A nanobody against brain fatty acid-binding protein

The starting design is a 120-residue nanobody whose CDR3 loop reaches between the helices and strands of its target, brain fatty acid-binding protein from Autobranchia. All structures and binding effects described here are computed predictions, not laboratory measurements.

Target: MSLVGKWEFVSADNLDQYMESTGVPEALREVARNSKPSMDIVQSGDSWSIKTTVGETVKDTTFKIGEEFESKSLTGQNLKCIVTMEGDKMTEVQTAGDVKVVITREVAGNELVSKMAFGSVVAVVKFAKA

Starting nanobody: QLQLVESGGGLVQPGGSLRLSCEASGFTVSKSLMAWYRQAPGKQRELVAFILSNGRTGYADSVKGRFTISRDNAKNTVYLQMNSLRPEDTAIYYCAKLDLHWGEAASIYWGKGTPVTVSS

This is the structural model for those sequences.
Amino acid sequence: MSLVGKWEFVSADNLDQYMESTGVPEALREVARNSKPSMDIVQSGDSWSIKTTVGETVKDTTFKIGEEFESKSLTGQNLKCIVTMEGDKMTEVQTAGDVKVVITREVAGNELVSKMAFGSVVAVVKFAKA
Amino acid sequence: QLQLVESGGGLVQPGGSLRLSCEASGFTVSKSLMAWYRQAPGKQRELVAFILSNGRTGYADSVKGRFTISRDNAKNTVYLQMNSLRPEDTAIYYCAKLDLHWGEAASIYWGKGTPVTVSS
Repeated sequence: MSLVGKWEFVSADNLDQYMESTGVPEALREVARNSKPSMDIVQSGDSWSIKTTVGETVKDTTFKIGEEFESKSLTGQNLKCIVTMEGDKMTEVQTAGDVKVVITREVAGNELVSKMAFGSVVAVVKFAKA
Repeated sequence: QLQLVESGGGLVQPGGSLRLSCEASGFTVSKSLMAWYRQAPGKQRELVAFILSNGRTGYADSVKGRFTISRDNAKNTVYLQMNSLRPEDTAIYYCAKLDLHWGEAASIYWGKGTPVTVSS
């Protein structure tokens, strides 16, 4: 099952603890846990685009497998990001100095499962094919 | 290309008021999650207020009832009205654009900041 396609939010587990551990303030964590993001994942060769929509807010992240790109954390730190694929499992590693976050994305059955890890804190977000 | 320019900070007495402005370019404020953060001396940067693309707002407990976030979509500008100011509100205030991705890294685009000093 390919990651490519449109995905609608199903559930999130441990998201509040993950957001707290990565420095997201309580007021924004409250908004986040009541939101239902969707994703639109597109691939063209080694180039990928993940468009994440929450309400009317859209983030479009474009990257190539194995090539470092930059992003920013909620606390304003510059993140160095690298995405790799192993079969149909996508792994994104984000670093800022000594801080490391690992995100994996894979299809299990009819769901896209996104796991986000900061140290021992892991959140799991699940999406259904739209 | 994305730029955020804050203004309106300064020195004010306790109980006074200030209005901060954040003029944005390179993106549309009305379609974005916008926020004000502040960083007091010796403290971590903290969220003060936010406004969603649909206009819903939220505030840190420490400023509820005293601060109001708003926007002028025609001017692509976000405001922070700060009333009943206290010495503990002394900080550098930053306008921010937030891109939240549940299960993903968040992205924040910062302005340069505008200092606010509340002193008797």

Binder residues L33, L47, F50 and L52 rest against the target between P25 and V31. In CDR3, W102 lies against target A32, S35 and P37, while several nonpolar side chains gather around target L74. Each round mutates the best nanobody so far, called the parent sequence.

Round 1 tries L98M/A105T in CDR3, where L98 touches target L74 and A105 grazes target Q94. Predicted binding is stronger, and both mutations are kept. M98 makes little contact, but T105 hydrogen-bonds to target K59 and meets K72, suggesting that the added hydroxyl helps.

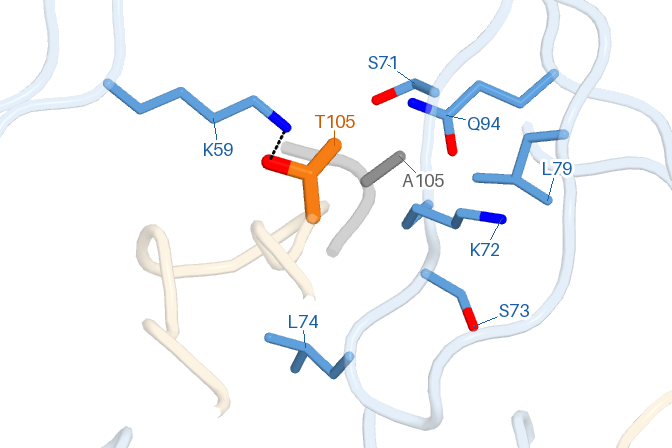
A105T is shown near target K59 and K72, with the old side chain gray, the new one orange and target residues blue. Only one of the repeated predictions is pictured each time, with dashes for its possible hydrogen bonds; the description keeps to bonds found in a majority of the models.

Round 2 introduces W102Y/I108Y. W102 fills a largely nonpolar target pocket that includes L15, A32 and V125, and I108 touches target G76. The modelled interaction gets weaker. Y108 gains hydrogen bonds to the target backbone, but the smaller ring of Y102 reaches less of the pocket, which may outweigh them.

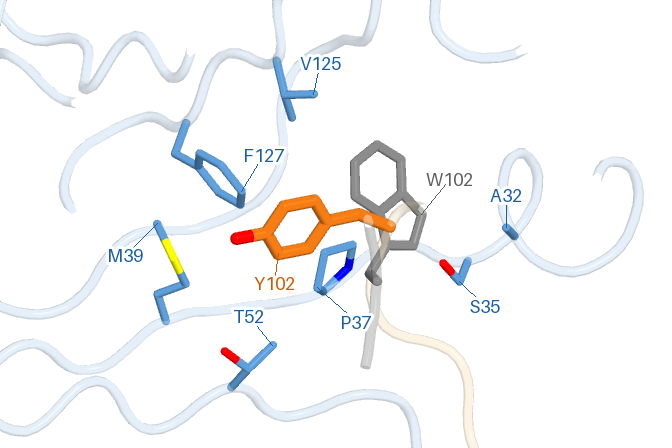
W102Y is shown among target S35, P37 and V125.

In round 3, D99E/A106V changes an aspartate touching target T57 and an alanine that pairs backbone to backbone with target K72. This is predicted to diminish binding. No reliable pose emerges, so contacts cannot explain why.

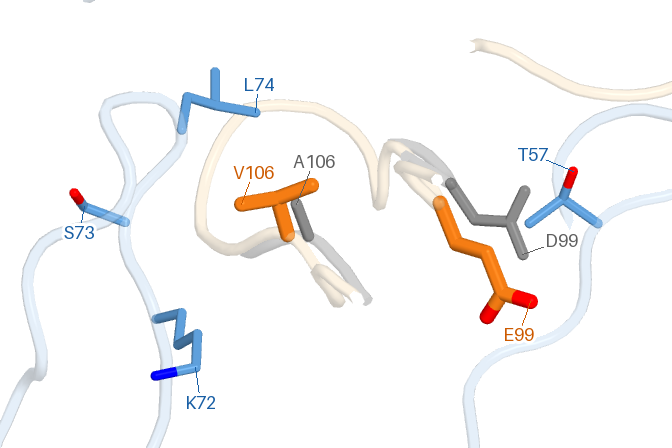
D99E/A106V appears with target T57, K72 and L74.

Round 4 tests R56Y/E104M. R56, in CDR2, forms salt bridges with target E26 and E30, and E104 forms one with target R105. Predicted binding is weaker. The new pose is uncertain, though losing these charge pairs is a plausible cost.

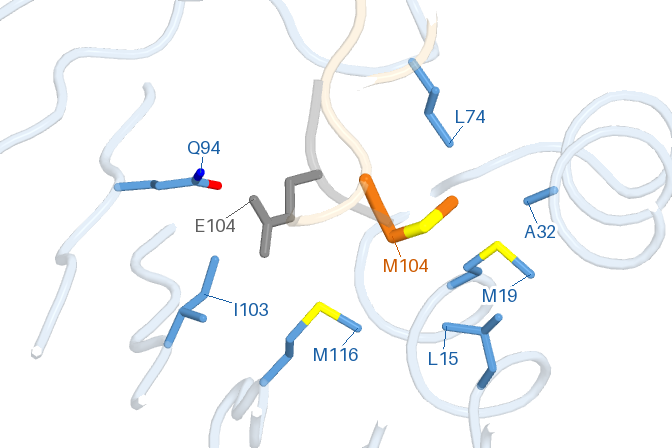
E104M is drawn near target I103 and M116.

Round 5 combines D99T/A106D/I108H, at positions touching target T57, L74 and G76, respectively. Predicted binding is essentially unchanged, and the parent sequence stays. T99 hydrogen-bonds to target T57 and H108 meets target L74, while D106 loses the backbone pairing, so gains and losses may cancel.

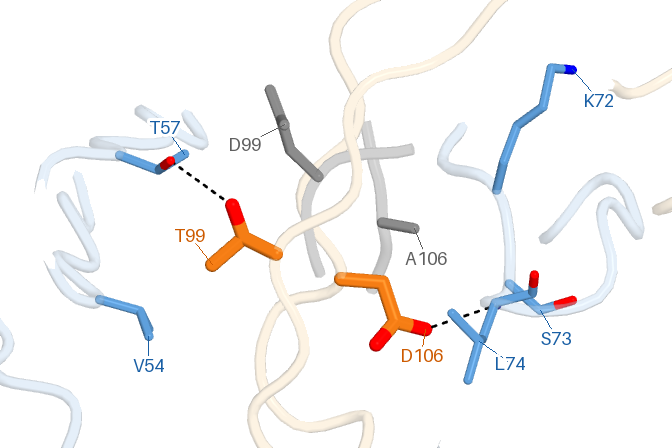
D99T/A106D appears beside target V54, T57 and K72.

Round 6 makes H101Y/E104L/T105A. H101 and T105 both contact target K59, and E104 pairs with target R105. The modelled interaction weakens. Y101 adds contact with target T52, and L104 finds target T22, L79 and V101, but this packing perhaps fails to repay the lost salt bridge and threonine hydrogen bond.

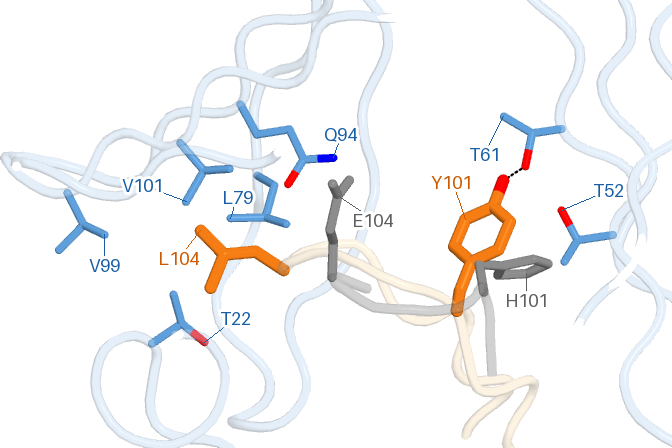
H101Y/E104L is shown near target T22, T52 and L79, with the old binder overlaid on the new pose.

In round 7, G103P/S107D replaces a glycine that skims target Y18, L74 and M116 and a serine that brushes target K59. The pair is predicted to boost binding and joins the parent sequence. P103 nestles against target L15, M19 and M116, and D107 forms a salt bridge with target K59. Proline probably adds nonpolar surface while stiffening the loop, and aspartate complements the lysine, but their contributions cannot be separated.

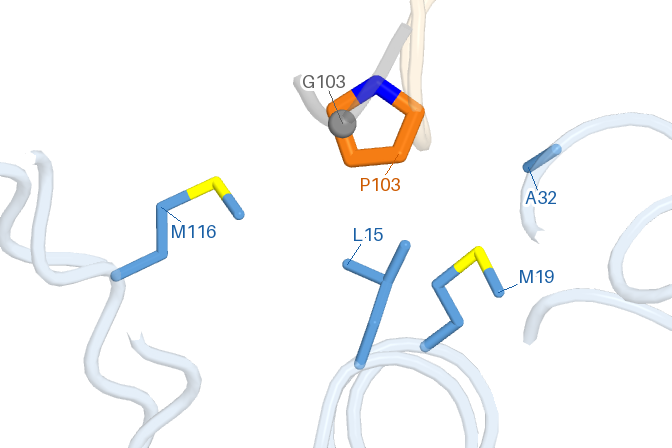
G103P is drawn among target L15, M19 and M116.

Round 8 tries W102G/E104T. W102 occupies its pocket, hydrogen-bonding to the backbone of target A32, while E104 now hydrogen-bonds to target Y18. Predicted binding is weaker. The pose shifts, and although T104 pairs with the backbone of target L74, glycine has no side chain to fill the pocket, which is the likelier problem.

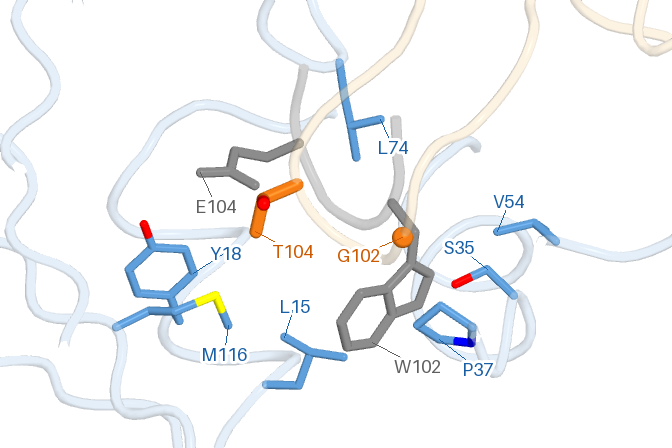
W102G/E104T appears with target Y18, P37 and L74.

Round 9 brings L33T/L52R to CDR1 and CDR2. L33 rests on target L28, and L52 lightly touches the same helix. The modelled interaction becomes far weaker. R52 gains a salt bridge with target E30, but T33 has no lasting contact and the binder shifts. This helix face may prefer nonpolar partners.

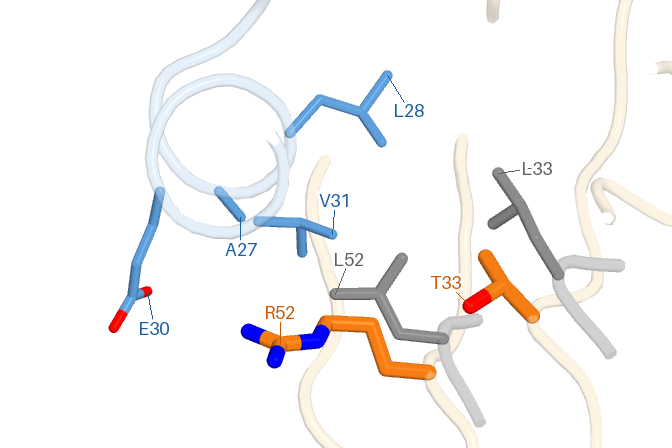
L33T/L52R is shown beside target L28, E30 and V31.

Round 10 tests D99E/L100P/E104T. D99 now lacks a steady partner, L100 touches target L74, and E104 contacts target Y18. The modelled interaction gets stronger, and all three are carried forward. The longer E99 forms a salt bridge with target K59, and P100 retains the leucine's contact. T104 sits against target Y18, M19 and V24 and pairs with the backbone of L74, while binder framework residue L47 pairs with the backbone of target T75. Together these probably seat the loop better. D99E and E104T each appeared earlier in a design predicted to bind more weakly, so partner mutations and the parent sequence seem to matter.

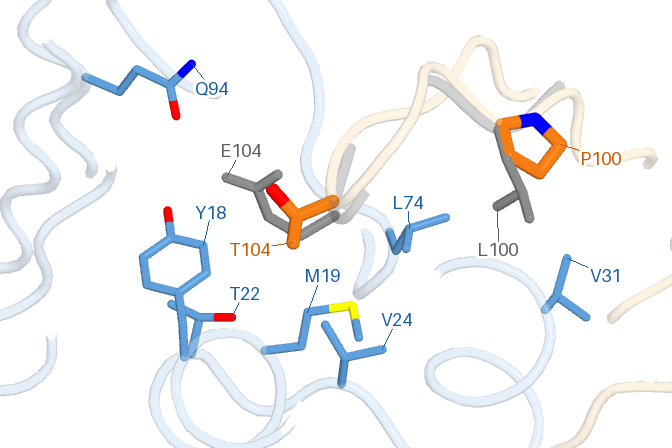
L100P/E104T is drawn with target Y18, M19, V24 and L74.

In round 11, M98R/W102G replaces the methionine on target L74 and the pocket tryptophan. Predicted binding is much weaker. There is no dependable pose to inspect, but emptying the pocket and placing a charge beside leucine could both be costly.

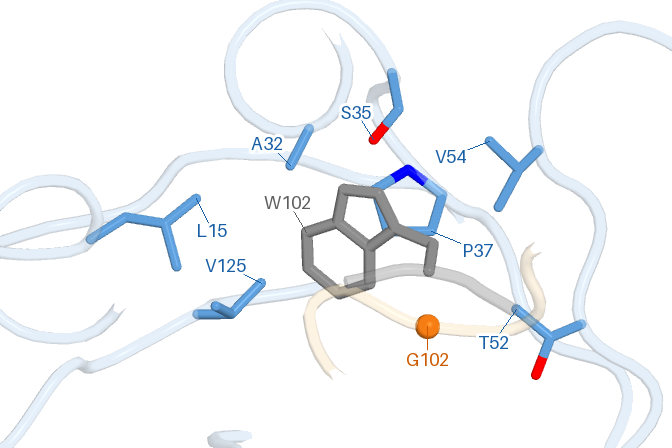
W102G is shown among target L15, A32, P37 and V125.

Round 12 makes W102I/T104Y, changing the pocket residue and the threonine against target Y18, M19 and V24. The mutations are predicted to diminish binding. I102 touches only target A32 and S35, while Y104 reaches toward target R105 and S114. The binder shifts and loses backbone hydrogen bonds to target L74 and T75, perhaps because one side chain is too small and the other too large.

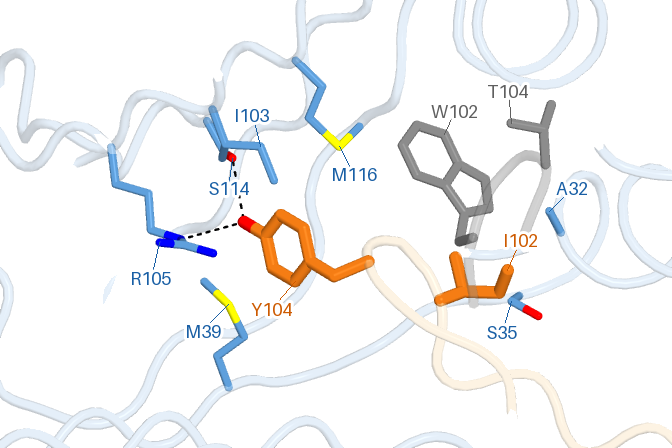
W102I/T104Y appears near target A32, R105 and S114, with the old binder overlaid on the new pose.

Round 13 introduces H101D/A106L. H101 leans on target K59, and A106 pairs with the backbone of target K72. The modelled interaction weakens sharply. Yet D101 gains a salt bridge to that K59, and L106 keeps its pairing and adds contact with target L74. These local contacts do not explain the result, though binder L47's separation from target T75 may contribute.

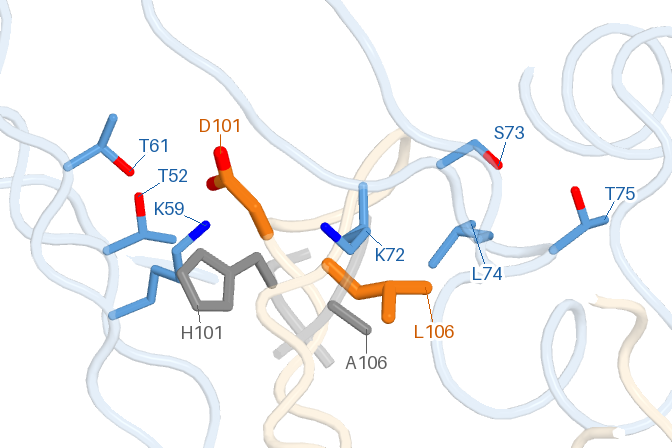
H101D/A106L is drawn beside target K59, K72 and L74.

Round 14 tries W102F/T104P, altering the pocket tryptophan and the threonine paired with target L74. Predicted binding is far weaker. F102 touches target P37, V125 and F127 but cannot hydrogen-bond to A32. Proline lacks a backbone NH, which may be why position 104 loses its pairing. Framework hydrogen bonds to target L74 and T75 also disappear.

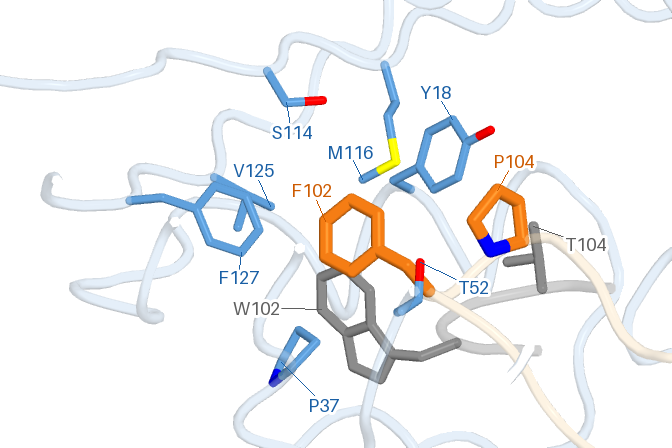
W102F/T104P appears with target P37, M116 and F127.

In round 15, W102F/I108D changes the pocket tryptophan and an isoleucine now resting on target K72. This is predicted to diminish binding greatly. F102 keeps part of the packing without the indole's hydrogen bond, D108 finds no stable partner, and binder E99 loses its salt bridge. Either mutation could be responsible.

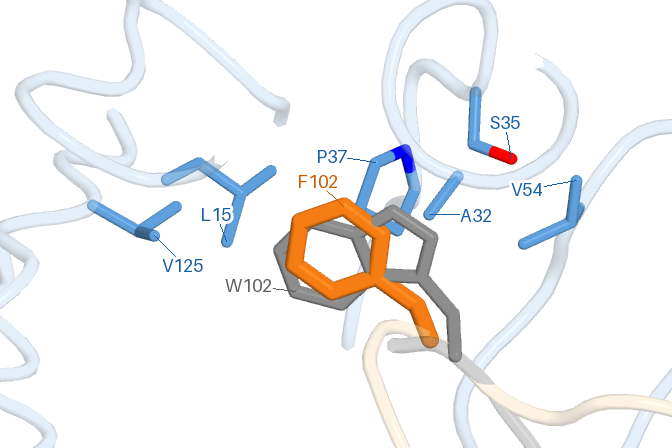
W102F is shown among target L15, S35, P37 and V125.

The best design is the one from round 10, carrying L98M/D99E/L100P/G103P/E104T/A105T/S107D. Its predicted binding is far stronger than that of the starting nanobody, and its interface is modelled with confidence.

Final nanobody: QLQLVESGGGLVQPGGSLRLSCEASGFTVSKSLMAWYRQAPGKQRELVAFILSNGRTGYADSVKGRFTISRDNAKNTVYLQMNSLRPEDTAIYYCAKMEPHWPTTADIYWGKGTPVTVSS

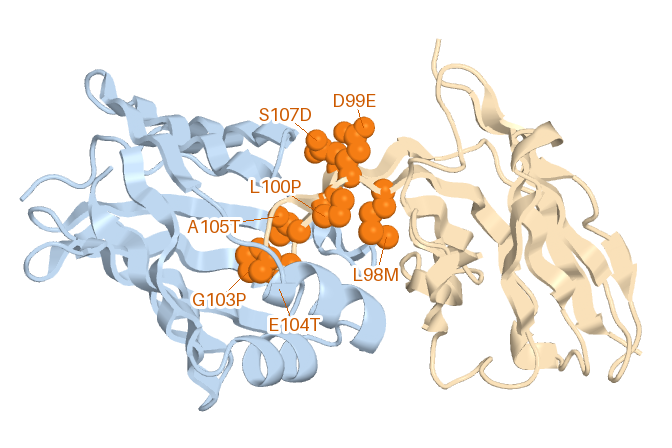
The whole final complex is shown with the target pale blue, the binder pale orange and side chains that differ from the start as orange spheres.

The predictions favor an interface carried by CDR3, with tryptophan at binder position 102 filling the nonpolar pocket and hydrogen-bonding to target A32. Every design that replaces it fares worse, although each also carries another mutation. Beside it, the favored combination has proline at 103 against target L15 and M116, and a compact threonine at 104 against target Y18, M19 and V24. Acidic side chains at 99 and 107 meet target K59, while binder M98 and P100 cover target L74 and binder T105 and I108 rest on target K72.

The predictions also favor keeping the hydrogen bonds from binder Y37, L47, T104 and A106 to the target backbone between K72 and T75, along with binder F50 against the helix and R56 facing target E26 and E30. They argue against shrinking position 102, making positions 33 and 52 polar together, or adding a salt bridge at the expense of the surrounding fit.